# Designing an antibody Fv against SRP19

The target is the signal recognition particle 19 kDa protein (SRP19) of Methanococcus maripaludis. The site of interest spans helices and neighbouring loops, where charged side chains lie among hydrophobic ones.

Target sequence: MKEIILWPAYIDLKRTKNEGRKVPKEIAIQNPKLKEIASKIKKMGLEYSVENKKSYPKESWEICGYIKVKVDESTSKLQFLKEICINMK

Starting Fv: VH: EVQLVQSGAEVKKPGSSVKVSCKASGGIGIRDAFSWVRQAPGQGLEWMGVIRPFLGKANYAQKFQGRVTITADESTSTAYMELSSLRSEDTAVYYCARGIFTDFRPTIHYWGQGTLVTVSS VL: NFMLTQPHSVSESPGKTVTISCTRSSGSSDKLVVQWYQQRPGSAPTTVIYESDKRPSGVPDRFSGSIDSSSNSASLTISGLKTEDEADYYCQSYDIIKRLMVFGGGTKLTVL

In silico complex, binder last:
């Protein structure tokens, strides 16, 4: 098992790639909320934890939190993020 | 209308490779998944792997890791399975199967007609 | 990864009800979700149940699926059994963590 850090900025429609978005614009989520992301991870049956009081590095003036999720060693981070986005739409 | 049409039967020699195609009607959506499942004579269904064309990466059963390559071409709505280093025990009907990922699990809704691959010397 | 165990064969008379079991081996904490496939001799499989209890369009409502979490098992129930239901039936599940599909060994249903 390995651990993936998921920041809401990674999937945020209103951010550019330079501002931290990791997924294509056509599947990005408008105003992604930490709680909503955690709900989808819980539905996957994955072990996770939520950190509520951390700033995203490229937007350090905003406190948004992140999720740590345990996944199989073969899991691609980008493919995992895309999968989350598809299931949030 | 036929949902999935596979390429025709093939006779192969041991040590060679086979590539089976599976053409889907109606285009490929972002939730589409294509699985490859084989069935040896008189045997049950054996999963080989799956691809999600939008994600572009396949997952394989451990038994076939290193011998199987599953790909898809979104422009032609066609999935492919290539199995290398063929042996007589690879003689089977090879099915493609189409479904969607919902709640992070694939379904299978449609099955191709099957492609008989015979491996003999 | 886990295995799915099915009885090798079941039989029942026309008009009666049959239940085919599918038991997942230990070693997974994932929610059990099962698909069911029907395969008549010489034909490709067709899907009769998906997401444990849902029927595709065109599958009669006499086909139903259920999950028993306490016994880590799934069931396919066919009521009002018809001779056309004579086929092999496979259950299938998915390991979300390992990203693997698993098929049961199949059950031959005979309608006497």
């Amino acid at each position: 098992m390995k651990e993936i850090i998921l920041w809401p900025a990674y999937i945020d429609l209103k951010r550019t790639k330079n501002e931290g978005r990791k997924v294509p614009k056509e599947i990005a989520i408008q105003n992604p909320k930490l709680k909503e992301i955690a709900s989808k991870i819980k539905k996957m049956g994955l072990e996770y934890s939520v950190e509520n009081k951390k700033s995203y590095p490229k937007e350090s003036w905003e406190i948004c939190g992140y999720i740590k999720v345990k996944v199989d060693e073969s899991t691609s981070k980008l493919q995992f993020l895309k999968e989350i986005c598809i299931n949030m739409k | 209308e036929v949902q999935l049409v596979q390429s025709g039967a093939e006779v192969k020699k041991p040590g060679s490779s086979v590539k089976v195609s599976c053409k889907a009607s109606g285009g490929i959506g972002i939730r589409d998944a294509f699985s490859w499942v084989r069935q040896a004579p008189g045997q049950g269904l054996e999963w080989m792997g799956v691809i999600r064309p939008f994600l572009g990466k396949a997952n394989y059963a451990q038994k076939f890791q290193g011998r199987v390559t599953i790909t898809a071409d979104e422009s032609t709505s066609t999935a492919y399975m290539e199995l290398s280093s063929l042996r007589s025990e690879d003689t089977a009907v090879y099915y493609c199967a189409r479904g969607i990922f919902t709640d992070f699990r694939p379904t299978i809704h449609y099955w191709g007609q099957g492609t008989l691959v015979t491996v003999s010397s | 990864n886990f295995m799915l165990t099915q009885p090798h064969s079941v039989s029942e008379s026309p008009g009666k009800t049959v239940t085919i079991s599918c038991t997942r081996s230990s070693g997974s904490s994932d929610k059990l979700v099962v698909q069911w496939y029907q395969q008549r001799p010489g034909s490709a499989p067709t899907t009769v149940i998906y997401e444990s209890d849902k029927r595709p369009s065109g599958v009669p409502d006499r086909f139903s699926g259920s999950i028993d979490s306490s016994s880590n098992s799934a069931s396919l129930t066919i009521s009002g059994l018809k001779t056309e239901d004579e086929a092999d039936y496979y259950c299938q599940s998915y390991d979300i963590i390992k990203r693997l599909m698993v098929f049961g060994g199949g059950t031959k249903l005979t309608v006497l």

H: and L: mark the binder's heavy and light chains, and target residues have no prefix. Numbering runs sequentially along each chain. All structures here, and all verdicts on binding, are computed rather than measured.

Each candidate is made from the current lead, the best design so far. At first this is the starting Fv, which cannot be placed reliably on the target, so its contacts are unknown.

## 1. H:T102V and L:I97L

What happens if CDR-H3 trades a hydroxyl for a methyl through H:T102V, while L:I97L moves a branch point in CDR-L3? The pair is predicted to be neutral, and the lead stays. Both mutations preserve size, and the pose remains uncertain.

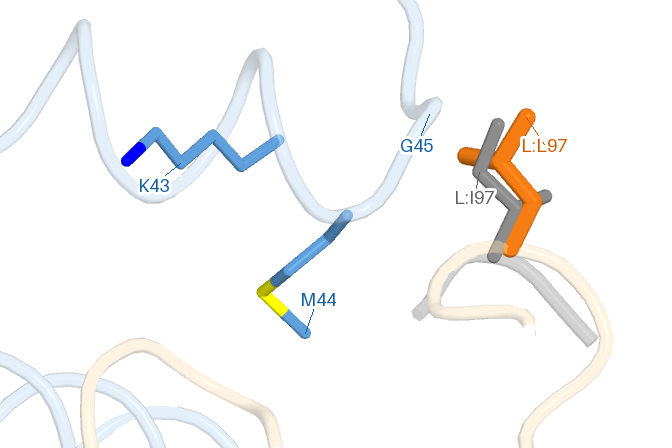
L:I97L near target K43, M44 and G45, with the old binder overlaid on the new pose (old side chain gray, new orange, target blue). These views use one predicted model apiece and draw its polar contacts as dashes; the text goes by what most predictions agree on, which may be fewer bonds.

## 2. L:R99Y

Can an aromatic ring stand in for a positive charge in CDR-L3? With L:R99Y, computed binding goes down. Arginine's charge or reach may matter, though there is no dependable pose to show how.

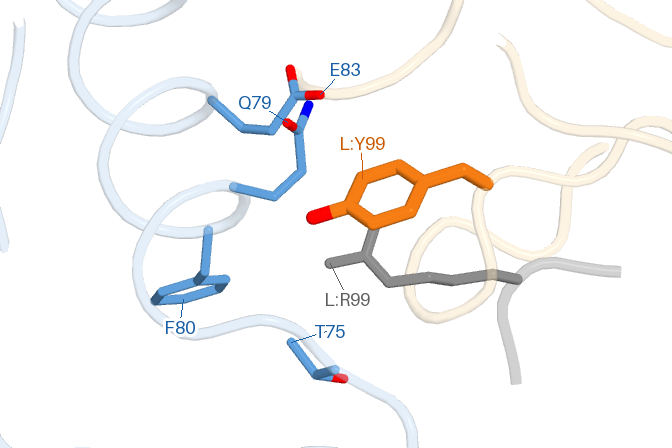
L:R99Y beside target T75, Q79, F80 and E83.

## 3. H:R31K, H:L55F, H:T102K and L:I97A

Suppose H:R31K and H:T102K put lysines in CDR-H1 and CDR-H3, H:L55F adds a ring to CDR-H2, and L:I97A trims CDR-L3. What follows? The candidate scores below the lead. Its placement is unresolved, and no single mutation can be blamed.

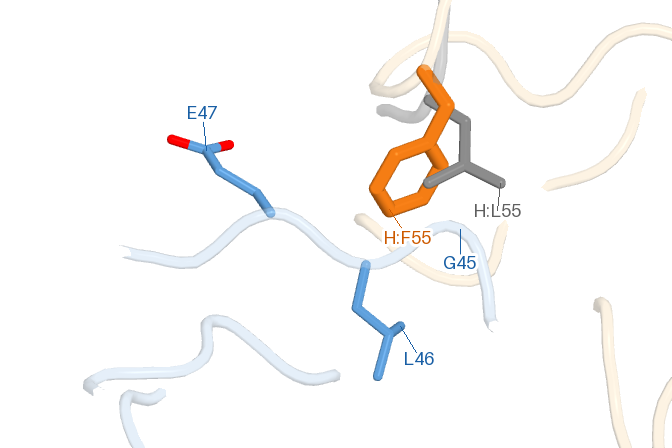
H:L55F near target G45, L46 and E47, with the old binder overlaid on the new pose.

## 4. H:G29S, H:G56D, H:T107S and L:D53N

How about replacing flexible glycines through H:G29S and H:G56D, alongside the modest polar swaps H:T107S and L:D53N? Computed binding holds about level and the pose stays unsettled, so none is kept.

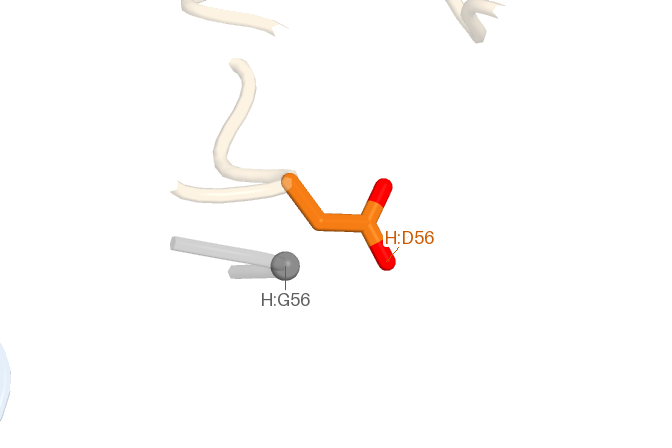
H:G56D, with no target residue close enough to draw.

## 5. H:R31K and H:L55F

What do H:R31K and H:L55F do without their companions from candidate 3? They are predicted to weaken binding. The pair is thus enough for a loss, but no reliable contacts tell us which member causes it.

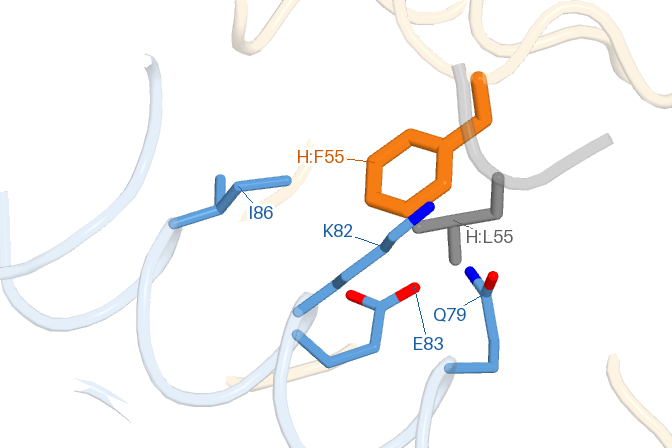
H:L55F beside target Q79, K82, E83 and I86.

## 6. L:I96W and L:K98R

Does CDR-L3 take to larger side chains, a bulky indole from L:I96W and a broader cation from L:K98R? Together they are predicted to be deleterious. Crowding is conceivable, but the structure is too uncertain to say.

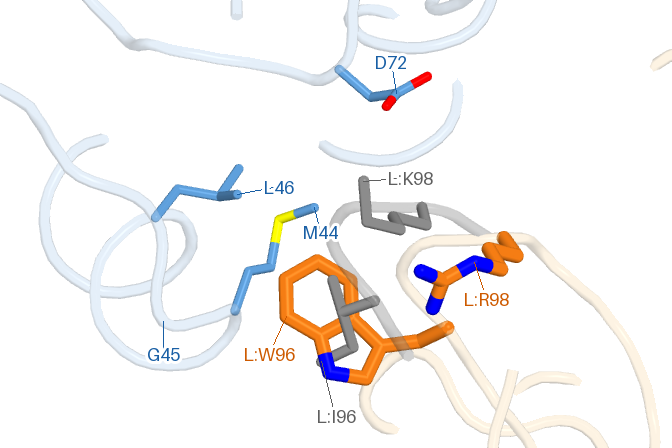
L:I96W and L:K98R near target M44, G45, L46 and D72.

## 7. H:L55F, H:F101Y, L:V33Y and L:I96K

Here H:L55F and L:V33Y add rings, H:F101Y adds a hydroxyl, and L:I96K adds a charge. Where does this candidate land? It scores below the lead, with no trustworthy pose to help separate the effects.

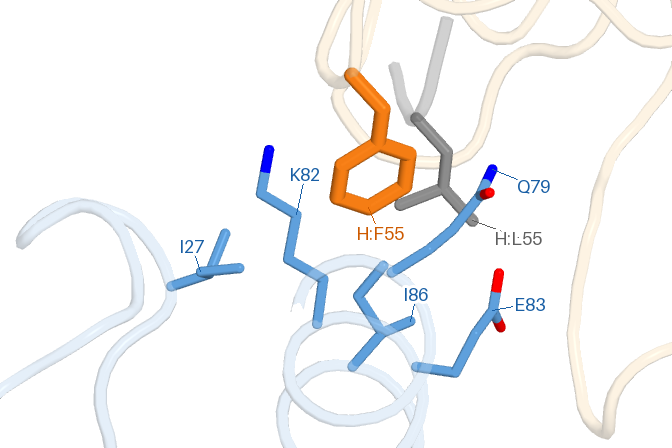
H:L55F among target I27, Q79, K82, E83 and I86.

## 8. H:F104M and L:I96S

What if H:F104M turns a CDR-H3 ring into a flexible chain, while L:I96S makes a CDR-L3 residue small and polar? Computed binding falls. Lost hydrophobic surface is a possible cause, although the contacts remain unknown.

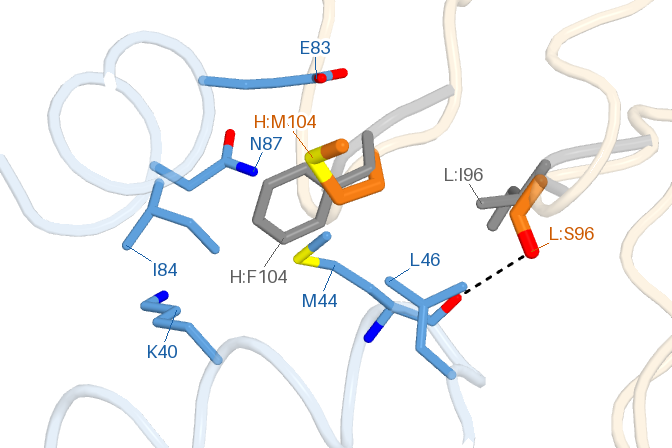
H:F104M and L:I96S near target K40, M44, L46, E83, I84 and N87.

## 9. H:F104R

How does a positive charge fare in place of that same ring? H:F104R is predicted to weaken binding. Even without a settled pose, this lone mutation suggests that the position prefers phenylalanine's nonpolar face.

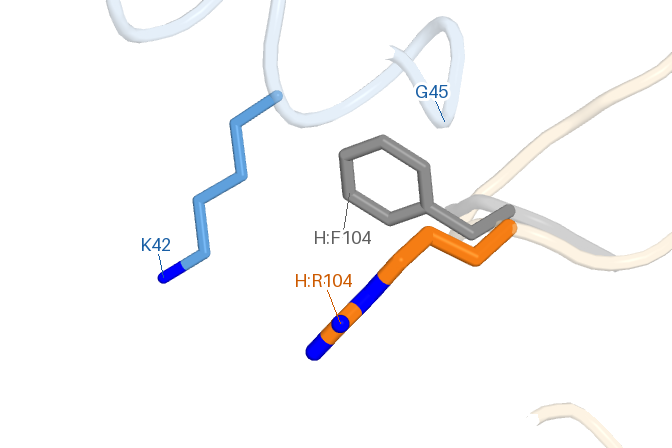
H:F104R near target K42 and G45, with the old binder overlaid on the new pose.

## 10. L:K98T and L:R99Y

What comes of removing adjacent positive charges from CDR-L3 with L:K98T and L:R99Y? The pair scores below the lead, as L:R99Y did alone. Placement is again uncertain, and the part played by L:K98T is unclear.

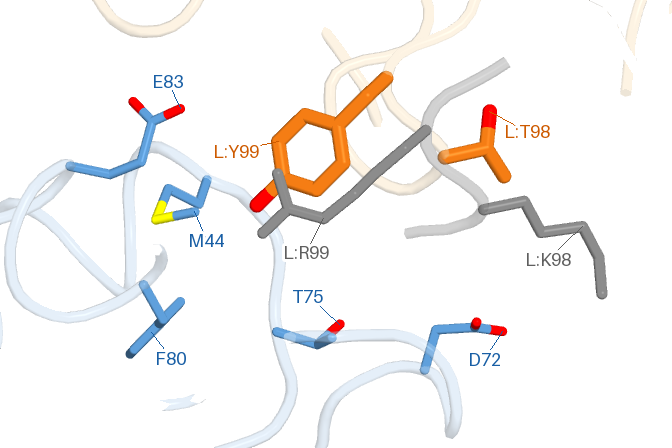
L:K98T and L:R99Y beside target M44, D72, T75, F80 and E83.

## 11. H:F104W and L:K98Y

Would more aromatic surface, from H:F104W and L:K98Y, make a difference? Computed binding probably goes down, though this verdict is less sure. No firm pose explains it, and the starting Fv remains the lead.

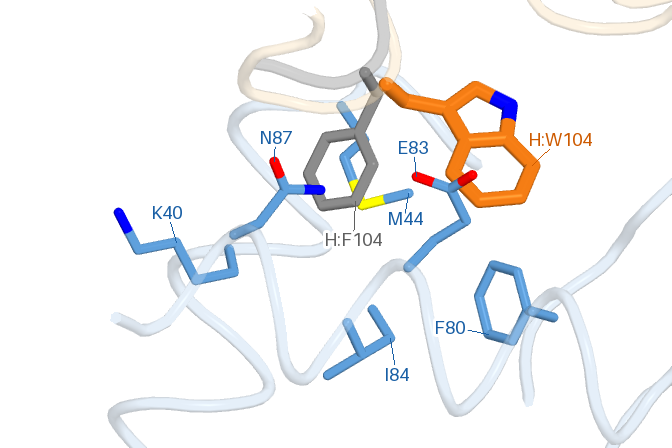
H:F104W among target K40, M44, F80, E83, I84 and N87.

## 12. H:F101Y

H:F101Y, part of candidate 7, adds just a hydroxyl to a CDR-H3 ring whose contacts are unknown. What does it do alone? It is predicted to strengthen binding greatly, and this candidate becomes the current lead.

The Fv now has a well-defined pose. H:Y101 rests against E83 and I86 and hydrogen-bonds to E83 and N87. A ring with a polar tip plausibly suits this mixed helical surface, though the contacts cannot distinguish the benefit of gaining tyrosine from that of losing phenylalanine.

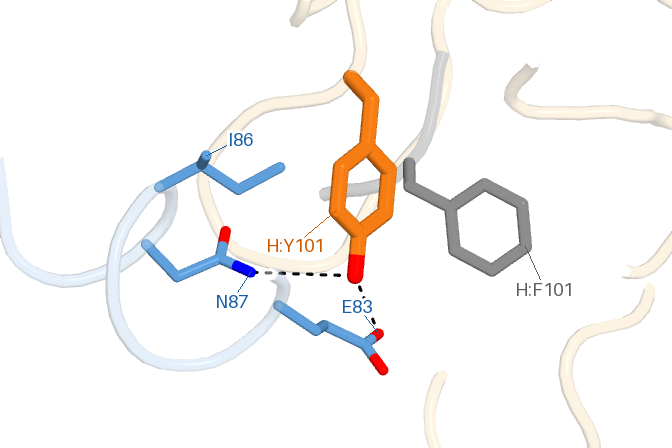
H:F101Y beside target E83, I86 and N87.

## 13. L:I96V

In the current lead, L:I96 only grazes K43. What does shortening it by one carbon do? L:I96V scores far below the lead, and the Fv can no longer be placed reliably. So faint a contact does not explain so large a drop.

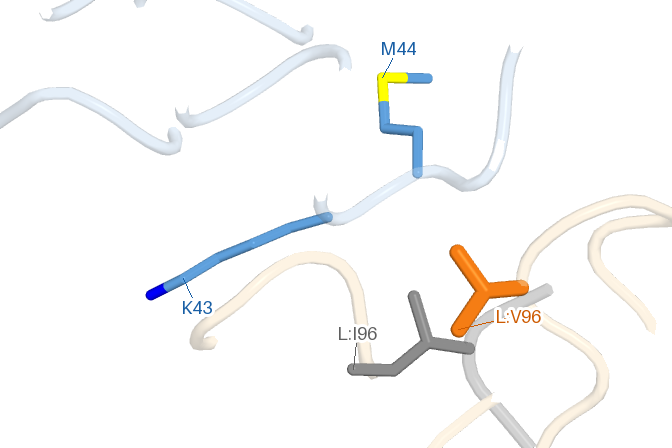
L:I96V near target K43 and M44.

## 14. H:Y101G

And if H:Y101G removes the side chain that meets E83, I86 and N87? The mutation is predicted to be neutral, and the lead keeps its tyrosine.

H:G101 merely brushes I86. The H:R52 salt bridge to E83 disappears, as does the H:D103 backbone hydrogen bond to N87. Meanwhile H:I30 settles against I27, and H:R31 hydrogen-bonds to the backbone of C85 and M88. These CDR-H1 contacts may compensate, making tyrosine's own bonds dispensable.

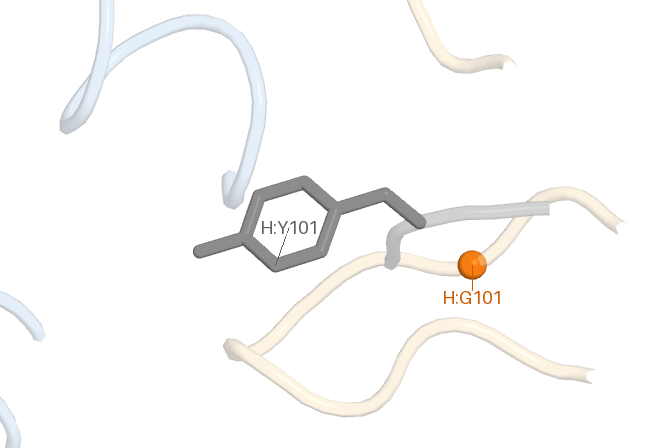
H:Y101G, with the old binder overlaid on the new pose and no target residue close enough to draw.

## 15. H:R52I, H:G56D, L:D30G and L:I96V

In CDR-H2, H:R52 forms a salt bridge with E83 and H:G56 skims Q79. L:D30 has no lasting target contact, and L:I96 grazes K43. How do H:R52I, H:G56D, L:D30G and L:I96V fare together? Computed binding goes up, and all four pass into the new lead.

Neither H:I52 nor L:G30 holds a steady contact, while H:D56 and L:V96 just brush Q79 and K43, respectively. H:Y101 loses its hydrogen bond to N87, and H:R105 no longer sits close to K43. Relief of that like-charge repulsion may help, but no mutation can be credited alone. L:I96V, so costly by itself, evidently depends on its context.

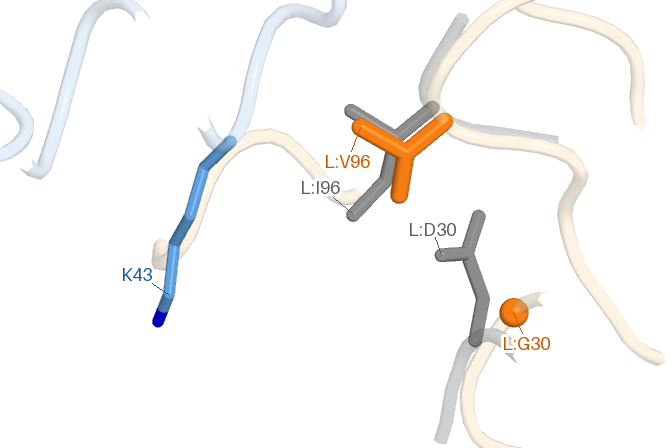
L:I96V and L:D30G, shown with target K43.

## 16. H:R31K, H:T102V, L:P56S and L:I97L

H:R31 lies against I86 and hydrogen-bonds to its backbone. H:T102 lightly meets N87, L:P56 has no stable target partner, and L:I97 rests on G45. What should we expect from H:R31K, H:T102V, L:P56S and L:I97L? The set is predicted to be strongly deleterious.

H:K31 bonds to the K89 backbone instead and L:L97 lies against L46, while H:V102 and L:S56 change little in their contacts. H:I30 gains packing with K89 and H:Y101 with N87, and the H:L55 backbone bonds to Q79. However, H:F54 leaves K82, and K43 loses both its salt bridge to H:D103 and its packing with H:F104. The interface seems to shift unfavorably, with no one mutation shown to be responsible.

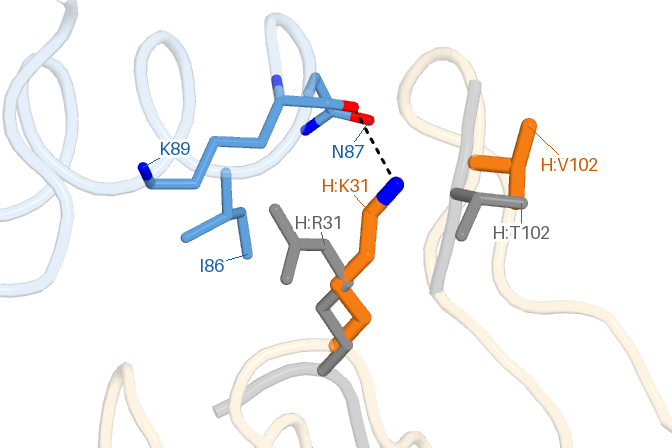
H:R31K and H:T102V near target I86, N87 and K89.

## 17. H:D103L

H:D103 in CDR-H3 pairs its charge with K43 and bonds to N87 through its backbone. Can the similarly sized, nonpolar side chain of H:D103L serve here? Computed binding drops sharply.

The backbone bond survives, but the K43 salt bridge is gone, and a new one between H:K57 and E83 does not make up the loss. A carboxylate probably suits the surroundings of K43 better than a hydrocarbon does.

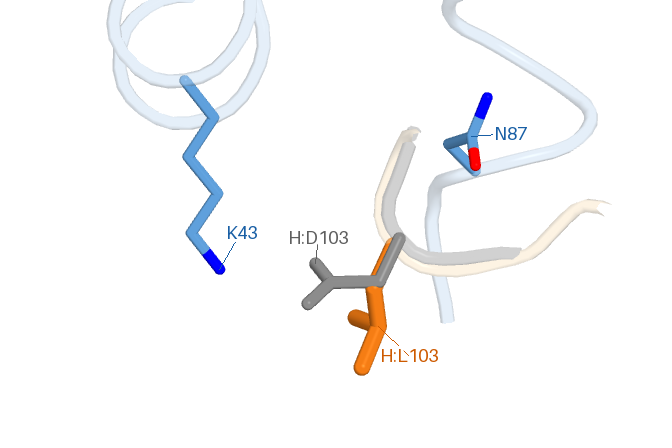
H:D103L beside target K43 and N87.

## 18. H:L55F and H:K57T

In CDR-H2, H:L55 lies across K82, E83 and I86, while H:K57 scarcely reaches E83. What happens when H:L55F is paired with H:K57T? The candidate scores slightly above the lead and replaces it.

H:F55 keeps leucine's contacts and extends to Q79, which also hydrogen-bonds with H:T57 and H:N59. H:F54 gives up packing against K82 and I86 for packing against P24 and a backbone hydrogen bond to K82. H:Y101 loses its bond to E83. These trades may explain why the gain is small. Since H:L55F also appeared in losing combinations, the credit belongs to the pair in this setting.

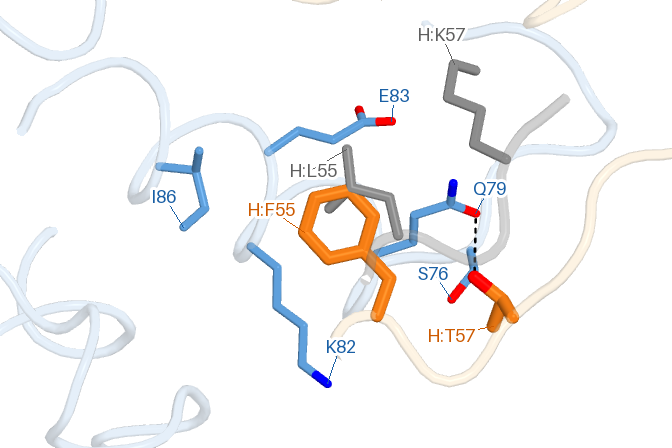
H:L55F and H:K57T beside target S76, Q79, K82, E83 and I86.

## The final design

Candidate 18 is the best overall, with a confidently modelled interface and predicted binding far stronger than at the start. It carries H:R52I, H:L55F, H:G56D, H:K57T, H:F101Y, L:D30G and L:I96V.

Final Fv: VH: EVQLVQSGAEVKKPGSSVKVSCKASGGIGIRDAFSWVRQAPGQGLEWMGVIIPFFDTANYAQKFQGRVTITADESTSTAYMELSSLRSEDTAVYYCARGIYTDFRPTIHYWGQGTLVTVSS VL: NFMLTQPHSVSESPGKTVTISCTRSSGSSGKLVVQWYQQRPGSAPTTVIYESDKRPSGVPDRFSGSIDSSSNSASLTISGLKTEDEADYYCQSYDVIKRLMVFGGGTKLTVL

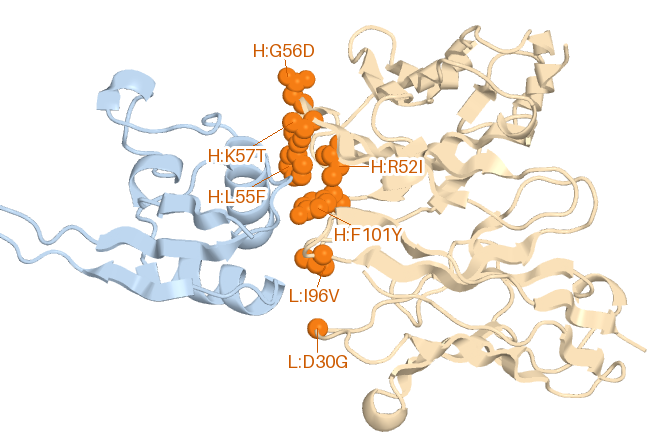
The whole final complex, with the target pale blue, the binder pale orange and side chains that differ from the start as orange spheres.

## What does this target want from a binder?

The predictions favor aromatic packing edged with hydrogen bonds along the target helix from Q79 to N87. H:F55 covers Q79, K82, E83 and I86, the small polar H:T57 and H:N59 engage Q79, and H:F54 reaches P24 and I27. H:R31 holds the I86 backbone. H:Y101 lies against E83 and I86 and, in the final model, bonds to N87. Tyrosine there is much preferred to phenylalanine, though glycine does about as well with rearranged contacts.

Around M44 and L46, the models favor hydrophobic side chains: H:F104 against K40, M44 and N87, L:V96 against M44, and L:I97 against L46. Positive charges complement the acidic residues, with L:K98 meeting D72 and L:R99 meeting E83 while bonding to T75. The backbones of H:D103 and H:F104 bond to N87. H:D103 is strongly favored over leucine, although its K43 salt bridge is not among the final contacts.

The single mutations that the predictions argue against are H:D103L, H:F104R, L:R99Y and, without its companions, L:I96V. H:R31K is suspect too, since every candidate carrying it scored below its lead, though it was never tried alone. Even a conservative swap is best judged together with the mutations around it.